# Side-chain edits to a nanobody against a Sphingomonadaceae cupin

Target, a cupin from Sphingomonadaceae (possibly one domain of the protein): MQTYDAASLQGPVDWSGPTLPAIAGAAVKLRWINSPFRWHRNTGAEVFCVLDGEVDMHVRTGPSAKANVVRLGRGQLMLIEDGEEHVAYPLGEARILVIENEDSE

Starting nanobody (VHH): QVQLVESGGGLVQAGGSLRLSCAASGSIISDNPVGWYRQAPGKQRELVAAILSDDTTHYADSVKGRFTLSRDNAKNTVYLQMNSLKPEDTAVYYCNVGADYNYWGQGTQVTVSS

Predicted starting complex, target first:
Amino acid sequence: MQTYDAASLQGPVDWSGPTLPAIAGAAVKLRWINSPFRWHRNTGAEVFCVLDGEVDMHVRTGPSAKANVVRLGRGQLMLIEDGEEHVAYPLGEARILVIENEDSE
Amino acid sequence: QVQLVESGGGLVQAGGSLRLSCAASGSIISDNPVGWYRQAPGKQRELVAAILSDDTTHYADSVKGRFTLSRDNAKNTVYLQMNSLKPEDTAVYYCNVGADYNYWGQGTQVTVSS
């Protein structure tokens, strides 16, 4: 067995942390984040869960659509559905769990 | 190739003001989240101010009330007005845009003398 402690994740490497072994083709990632990732669209759905800190999730249905912004705090998660574009915008340091297709970023 | 170029940094006395500019070579400022970050020697880069995709703003507690972030979509430029500057504001300031790629500028030095 292996155990992981999100509270022990530290910088300075943005978007760093362990990638757990894939489960049924889904990657499970723990990350320390301190700045945004880019707008992107995964193959399939994604779960984005905030374990510590606050993250503004920007979600849109396409490049021309108005984005919705939803703030996630500790213990909150978002299901980002197939075809939705998104960018995570952390409001300071955050620790997150991401579940997505193993060929996604 | 899209580039972000920061300008407006320099040396200023405590209590003074500076206005930072971030110009994009492509049309990426509109409708994307934009922000200013800073990094002091020996510290991690931290978020200073952001304009979100819905045009709401966020400021770090350490700068709230002193700094004002704005964008000019027609000029493809983001501004950071920094007032009441303190020595602890000394850092390299970076512009960021979260578009089809996560774009960062090369940074502009701000030095606040006591």
């Amino acid at each position: 067995m292996q155990t992981y402690d999100a509270a022990s994740l530290q910088g300075p490497v943005d978007w760093s942390g362990p990638t757990l072994p894939a489960i049924a083709g889904a990657a499970v990632k723990l990350r320390w984040i301190n700045s945004p990732f880019r707008w992107h669209r995964n193959t399939g759905a994604e779960v984005f869960c905030v374990l510590d800190g606050e993250v503004d999730m920007h979600v849109r249905t396409g490049p021309s659509a108005k984005a919705n912004v939803v703030r996630l705090g500790r213990g909150q998660l978002m299901l980002i559905e197939d075809g939705e574009e998104h960018v995570a915008y952390p409001l300071g340091e955050a620790r997150i769990l991401v579940i997505e297709n193993e060929d996604s970023e | 190739q899209v580039q972000l170029v920061e300008s407006g940094g320099g040396l200023v006395q405590a209590g003074g003001s500076l206005r930072l500019s971030c110009a994009a070579s492509g049309s990426i400022i509109s409708d994307n989240p934009v922000g200013w970050y800073r990094q002091a020697p020996g510290k991690q880069r931290e978020l200073v101010a952001a304009i979100l995709s819905d045009d709401t703003t966020h400021y770090a507690d350490s700068v709230k009330g002193r700094f004002t972030l704005s964008r000019d979509n027609a000029k493809n430029t983001v501004y950071l007005q920094m007032n009441s500057l303190k020595p602890e504001d000394t850092a390299v300031y970076y512009c960021n845009v979260g578009a089809d790629y996560n774009y960062w500028g090369q940074g502009t030095q701000v030095t606040v003398s006591s």

The site spanned target strands bearing D56, H58, V69, V87 and Y89 and a loop running from N34 to W39. The binder's CDR2 lay against the strands, CDR3 followed the loop, and CDR1 reached both. Framework residues added contacts with target W32, N34, S35, Y89 and L91, among others. Numbering is sequential along each chain and follows no antibody scheme.

All structures and effects reported here came from computational prediction, and none was measured. Each design carried one edit to the reference, meaning the best design up to that point.

## CDR2 and the target's strands

The first edit, L52R, replaced a CDR2 leucine that rested against target D56, H58 and Y89. The design was predicted to bind better and became the reference. R52 still touched D56 and H58, exchanged Y89 for V69, and formed a salt bridge with D56. That charge pairing probably outweighed both the nearby positive charge of target R71 and the loss of a contact between binder Q44 and target G11.

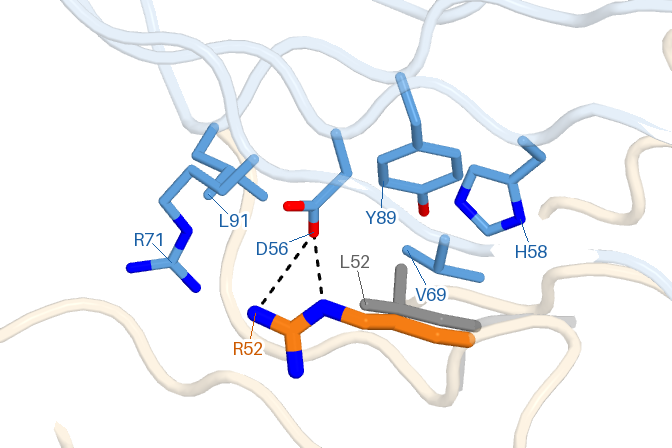
L52R among target D56, H58, V69, R71, Y89 and L91, with the old side chain in gray, the new one in orange and target residues in blue. Dashes in these pictures mark polar contacts in a single prediction; the description keeps to bonds found in a majority of the models.

Next door, binder S53 lay against target H58 and hydrogen-bonded to it, both through the backbone and through a second bond. With S53Q the modelled interface deteriorated sharply, and the edit was dropped. No reliable pose emerged, so the new contacts were unknown. Glutamine is also polar, but it may be too long to bond at the short range that suits serine.

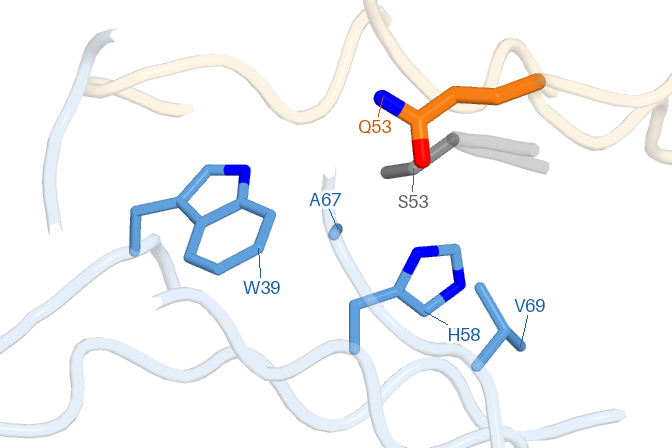
S53Q near target W39, H58, A67 and V69.

D54G removed the CDR2 side chain that leaned on target V69. This design was predicted to bind far worse, and its position on the target was uncertain. Glycine would give up the V69 contact and make the loop more flexible, either of which could have contributed.

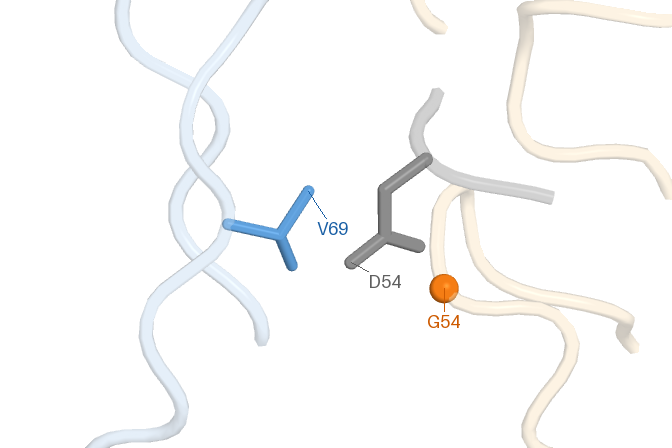
D54G beside target V69.

## The three CDRs around target W39 and Y89

In CDR3, G98 made a backbone hydrogen bond to target W39. Changing it to aspartate, G98D, was expected to hurt greatly. The complex could not be modelled with confidence. A plausible cause was the cost of fitting a charged group into a confined space near target F37, W39 and V87, where it would have little access to water.

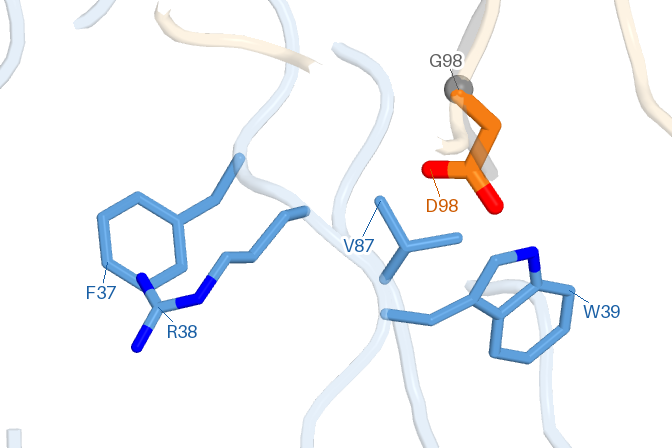
G98D, laid onto the earlier design's pose, with target F37, R38, W39 and V87.

D31N exchanged an acid for its neutral amide at a CDR1 position that had no steady contact with the target. The modelled interface improved, and the reference now carried both L52R and D31N. N31 only grazed target W39 and R60, too little to explain the gain. An indirect effect on the shape or charge of CDR1 was possible.

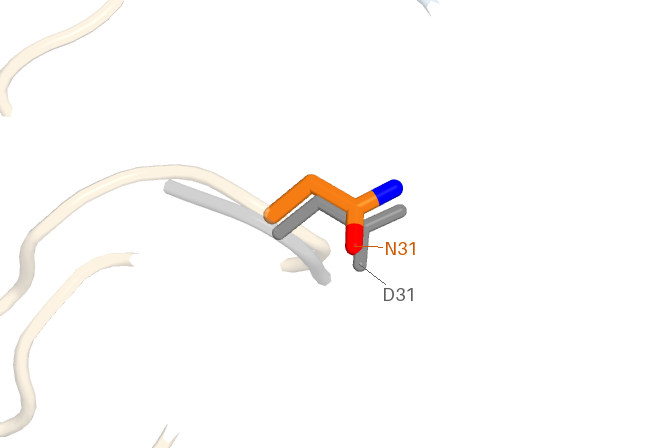
D31N, with no target residue close enough to be drawn.

The binder had its own H58, in CDR2, which sat against target L91. H58R was predicted to bind much worse, so the histidine stayed. The variant lacked a dependable pose. Arginine may have been a poor substitute for a compact ring against leucine, and it could have brought more positive charge close to target R71 and binder R52.

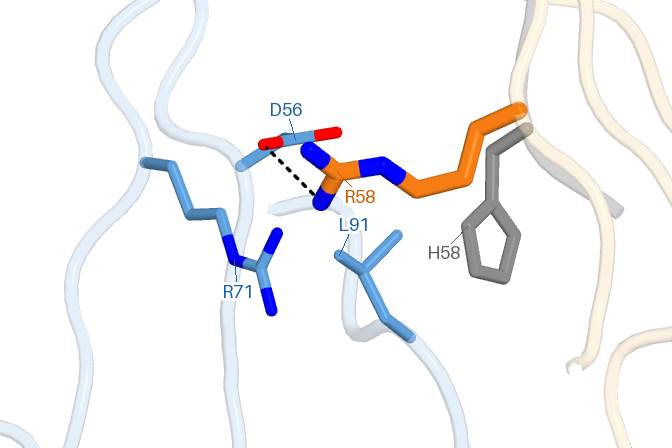
Binder H58R with target D56, R71 and L91.

V34T placed a hydroxyl on a CDR1 residue that only brushed target Y89. Predicted binding was essentially unchanged, and the reference kept valine. T34 touched Y89 just as lightly, while binder N102 picked up a contact with target P36. The two side chains have nearly the same shape, and so marginal a contact probably made the difference in polarity unimportant.

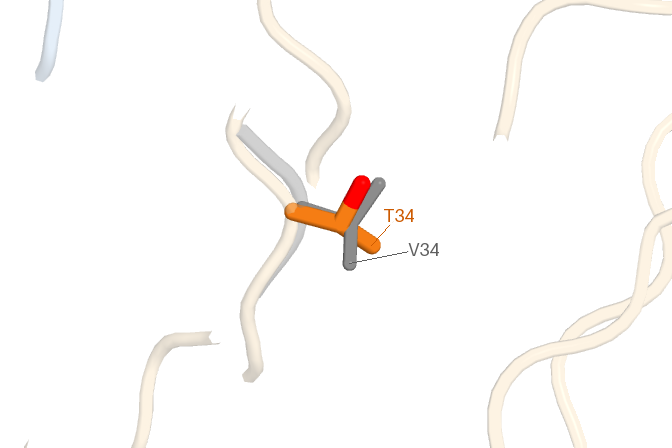
V34T, with no target residue near enough to be shown.

S53D put a short acid in place of the serine that hydrogen-bonded to target H58. The edit was expected to hurt severely and was not retained. It yielded no trustworthy arrangement of the two proteins. Since neutral glutamine had fared similarly, charge alone was an unlikely explanation, and the position more probably depended on serine's small size and bonding geometry.

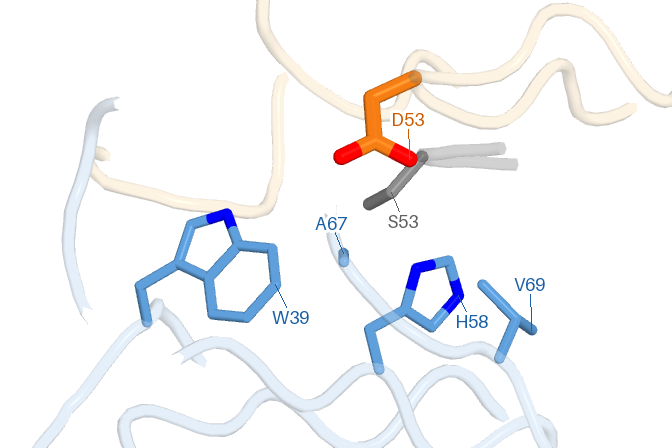
S53D, overlaid on the earlier design's pose, near target W39, H58, A67 and V69.

Binder N102, in CDR3, formed a hydrogen bond to the backbone of target P36. The N102I design was predicted to bind worse and was set aside. Isoleucine lost that bond but lay against target P36, F37 and R38, and binder G35 gained a backbone hydrogen bond to target Y89. The wider contact evidently did not compensate, which suggested that the exposed backbone of this target loop was better served by a polar partner.

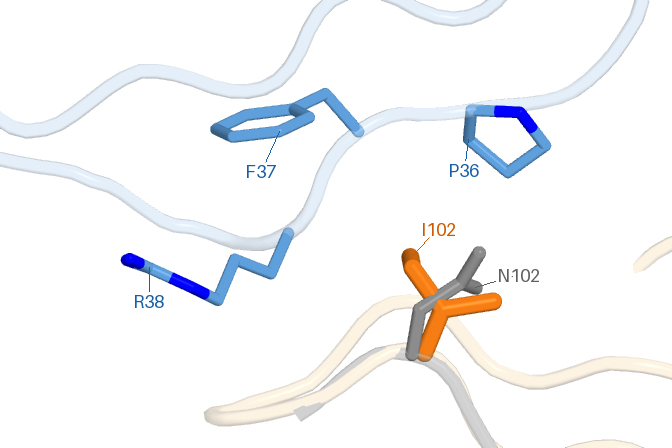
N102I against target P36, F37 and R38.

N32I made the same substitution in CDR1, where the asparagine was hydrogen-bonded to target W39 and R60 in the reference. The modelled interface deteriorated greatly, and N32 was kept. No credible pose was available to inspect. An isoleucine side chain cannot form hydrogen bonds, so the loss of these polar links was the likely cause.

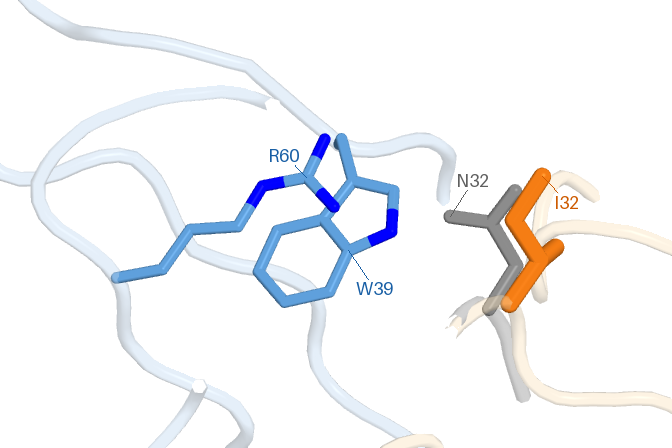
N32I, placed on the earlier design's pose, with target W39 and R60.

## CDR2 and the CDR3 backbone

R52Y replaced the arginine that paired with target D56 and also touched target H58 and V69. A large loss of binding was predicted, and the design was discarded. Its placement on the target remained unresolved. Tyrosine is large and can donate a hydrogen bond, but it probably could not substitute for the positive charge and flexible reach of arginine.

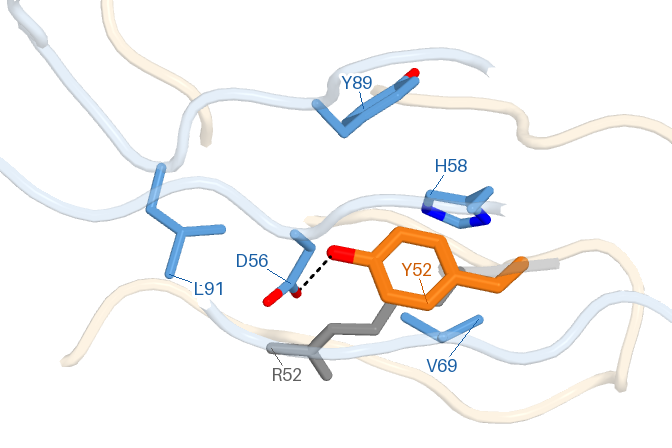
R52Y with target D56, H58, V69, Y89 and L91.

Binder A99, in CDR3, was joined to target W39 by a hydrogen bond between the two backbones. A99W was expected to hurt badly, so alanine remained. The model did not settle on a convincing complex. Such a bond requires the chains to approach closely, and the bulky indole ring may have held them apart.

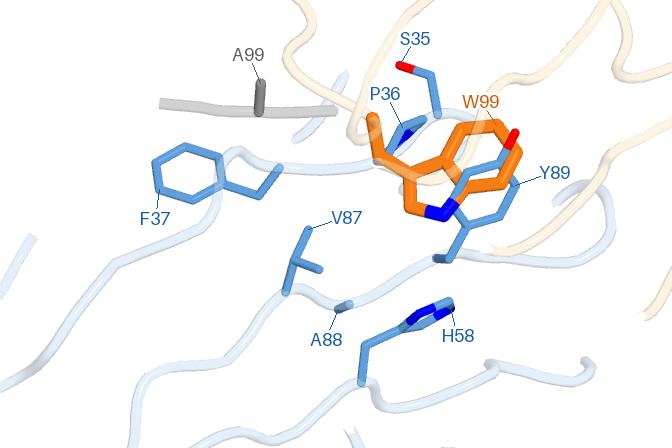
A99W, laid onto the earlier design's pose, among target S35, P36, F37, H58, V87 and Y89.

R52L restored the original leucine while keeping N31, removing the arginine that contacted target D56, H58 and V69. The design was predicted to bind far worse than the reference, which retained R52. No reliable pose was found, although the starting nanobody had adopted one with the same leucine. The direction again pointed to the D56 salt bridge, but the contacts did not explain why the drop was so large in this background.

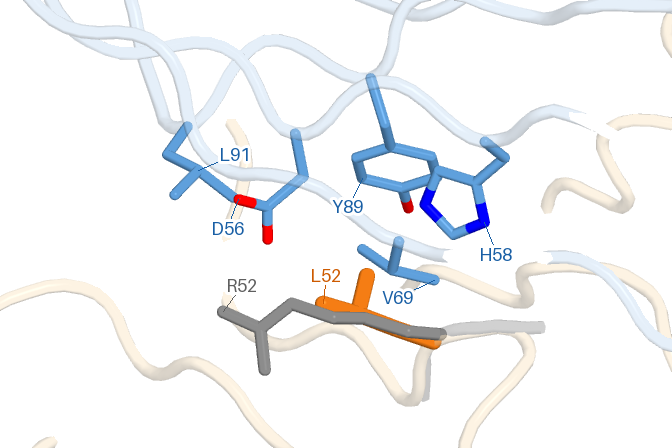
R52L with target D56, H58, V69, Y89 and L91.

D54M offered a longer, nonpolar side chain where aspartate rested on target V69. Here the modelled interface deteriorated markedly, and the edit was not carried forward. The binding geometry was again uncertain. With both glycine and methionine disfavored, aspartate seemed to supply more than contact with a valine, perhaps by stabilizing the CDR2 turn, as it often does in short loops.

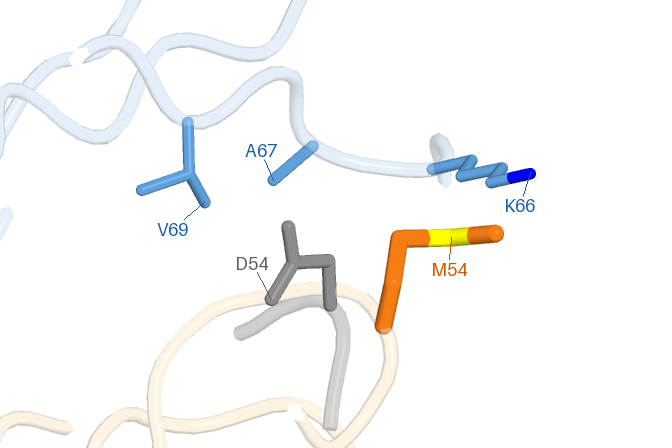
D54M, overlaid on the earlier design's pose, near target K66, A67 and V69.

S53E introduced a longer acid at the serine that lay against and bonded to target H58. It was predicted to bind far worse, leaving the reference unchanged. The variant could not be placed with confidence, and any attraction to target R60 was evidently insufficient. Glutamine, aspartate and glutamate are all larger than serine, so their shared outcome was consistent with a tight fit at this position.

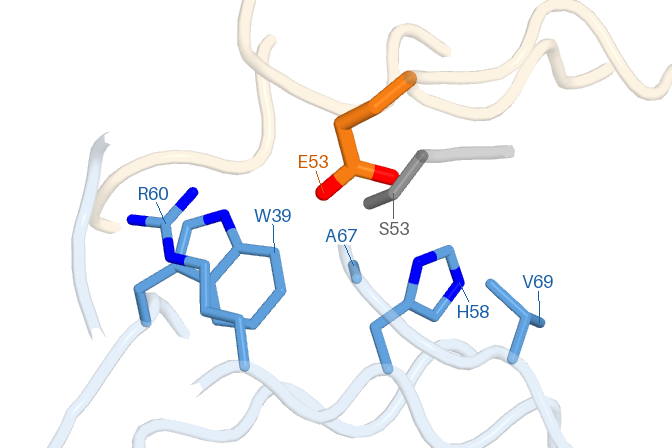
S53E, placed on the earlier design's pose, with target W39, H58, R60, A67 and V69.

## CDR3 beside target P36

G98S added a small, neutral side chain to the CDR3 glycine, whose only contact was its backbone hydrogen bond to target W39. The modelled interface improved greatly, and this design became the reference. S98 preserved the bond and also rested against target P36. Serine probably filled a small space that glycine left empty and that did not suit the larger, charged aspartate. It may also have steadied the loop.

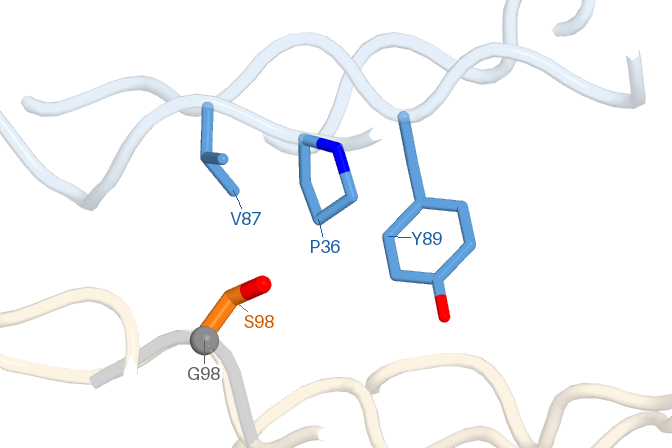
G98S with target P36, V87 and Y89.

S98A removed the hydroxyl from that serine, leaving a methyl group at the position that touched target P36 and bonded to W39. The edit was expected to help, and it was adopted. A98 made the same contacts as S98, so they alone did not account for the difference. The hydroxyl was apparently dispensable, and a methyl group may have better suited the largely nonpolar surroundings of target P36, V87 and Y89.

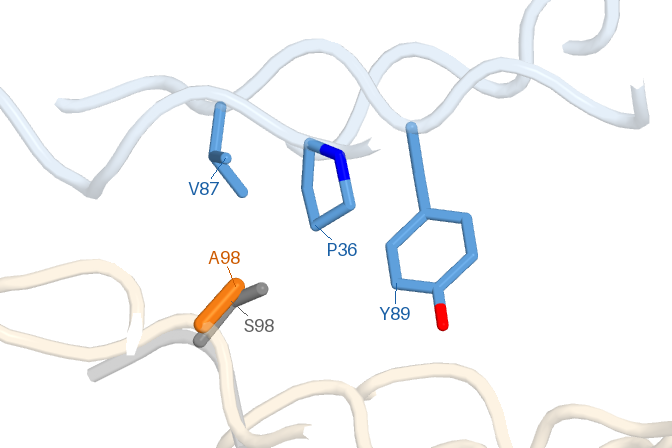
S98A with target P36, V87 and Y89.

## The resulting complex

The best design overall combined D31N, L52R and G98A, the last reached by way of serine. It was predicted to bind far better than the starting nanobody, and its interface was modelled with confidence.

Final sequence: QVQLVESGGGLVQAGGSLRLSCAASGSIISNNPVGWYRQAPGKQRELVAAIRSDDTTHYADSVKGRFTLSRDNAKNTVYLQMNSLKPEDTAVYYCNVAADYNYWGQGTQVTVSS

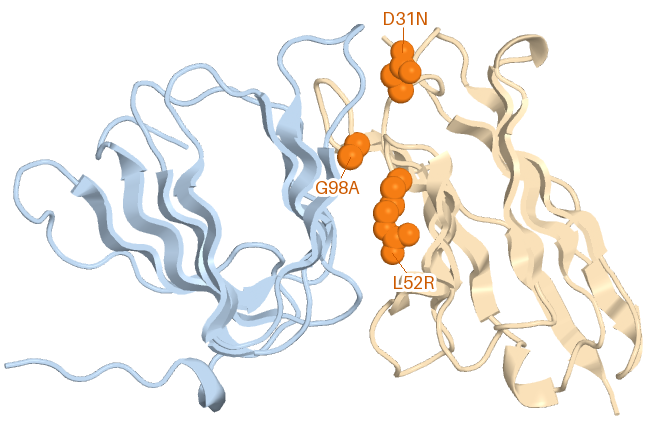
The whole final complex, with the target in pale blue, the binder in pale orange and the side chains that differ from the start as orange spheres.

## What the target wants from a binder

Along the target's P36–W39 loop, the predictions favored close backbone contact supported by small side chains. Binder position 98 did best with alanine against P36, followed by serine and then glycine. A99 maintained the backbone pairing with W39. Asparagine was preferred to isoleucine at binder position 32, which bonded to target W39 and R60, and at 102, which bonded to the P36 backbone.

On the strands, the predictions favored arginine at binder position 52 opposite target D56, serine at 53 against target H58, aspartate at 54 beside V69, and histidine at 58 against L91. At the margin, asparagine was preferred to aspartate at binder position 31, while 34 accepted valine or threonine. Binder P33, L47 and A50 covered target Y89, and Y37 and W104 met target S35, but these positions were not varied.

The changes that the predictions argued against were an acid at binder position 98, a bulky ring at 99, larger polar or acidic residues at 53, glycine or methionine at 54, and arginine at 58. They also disfavored giving up the salt bridge at 52 or the hydrogen bonds at 32 and 102 in exchange for nonpolar contact.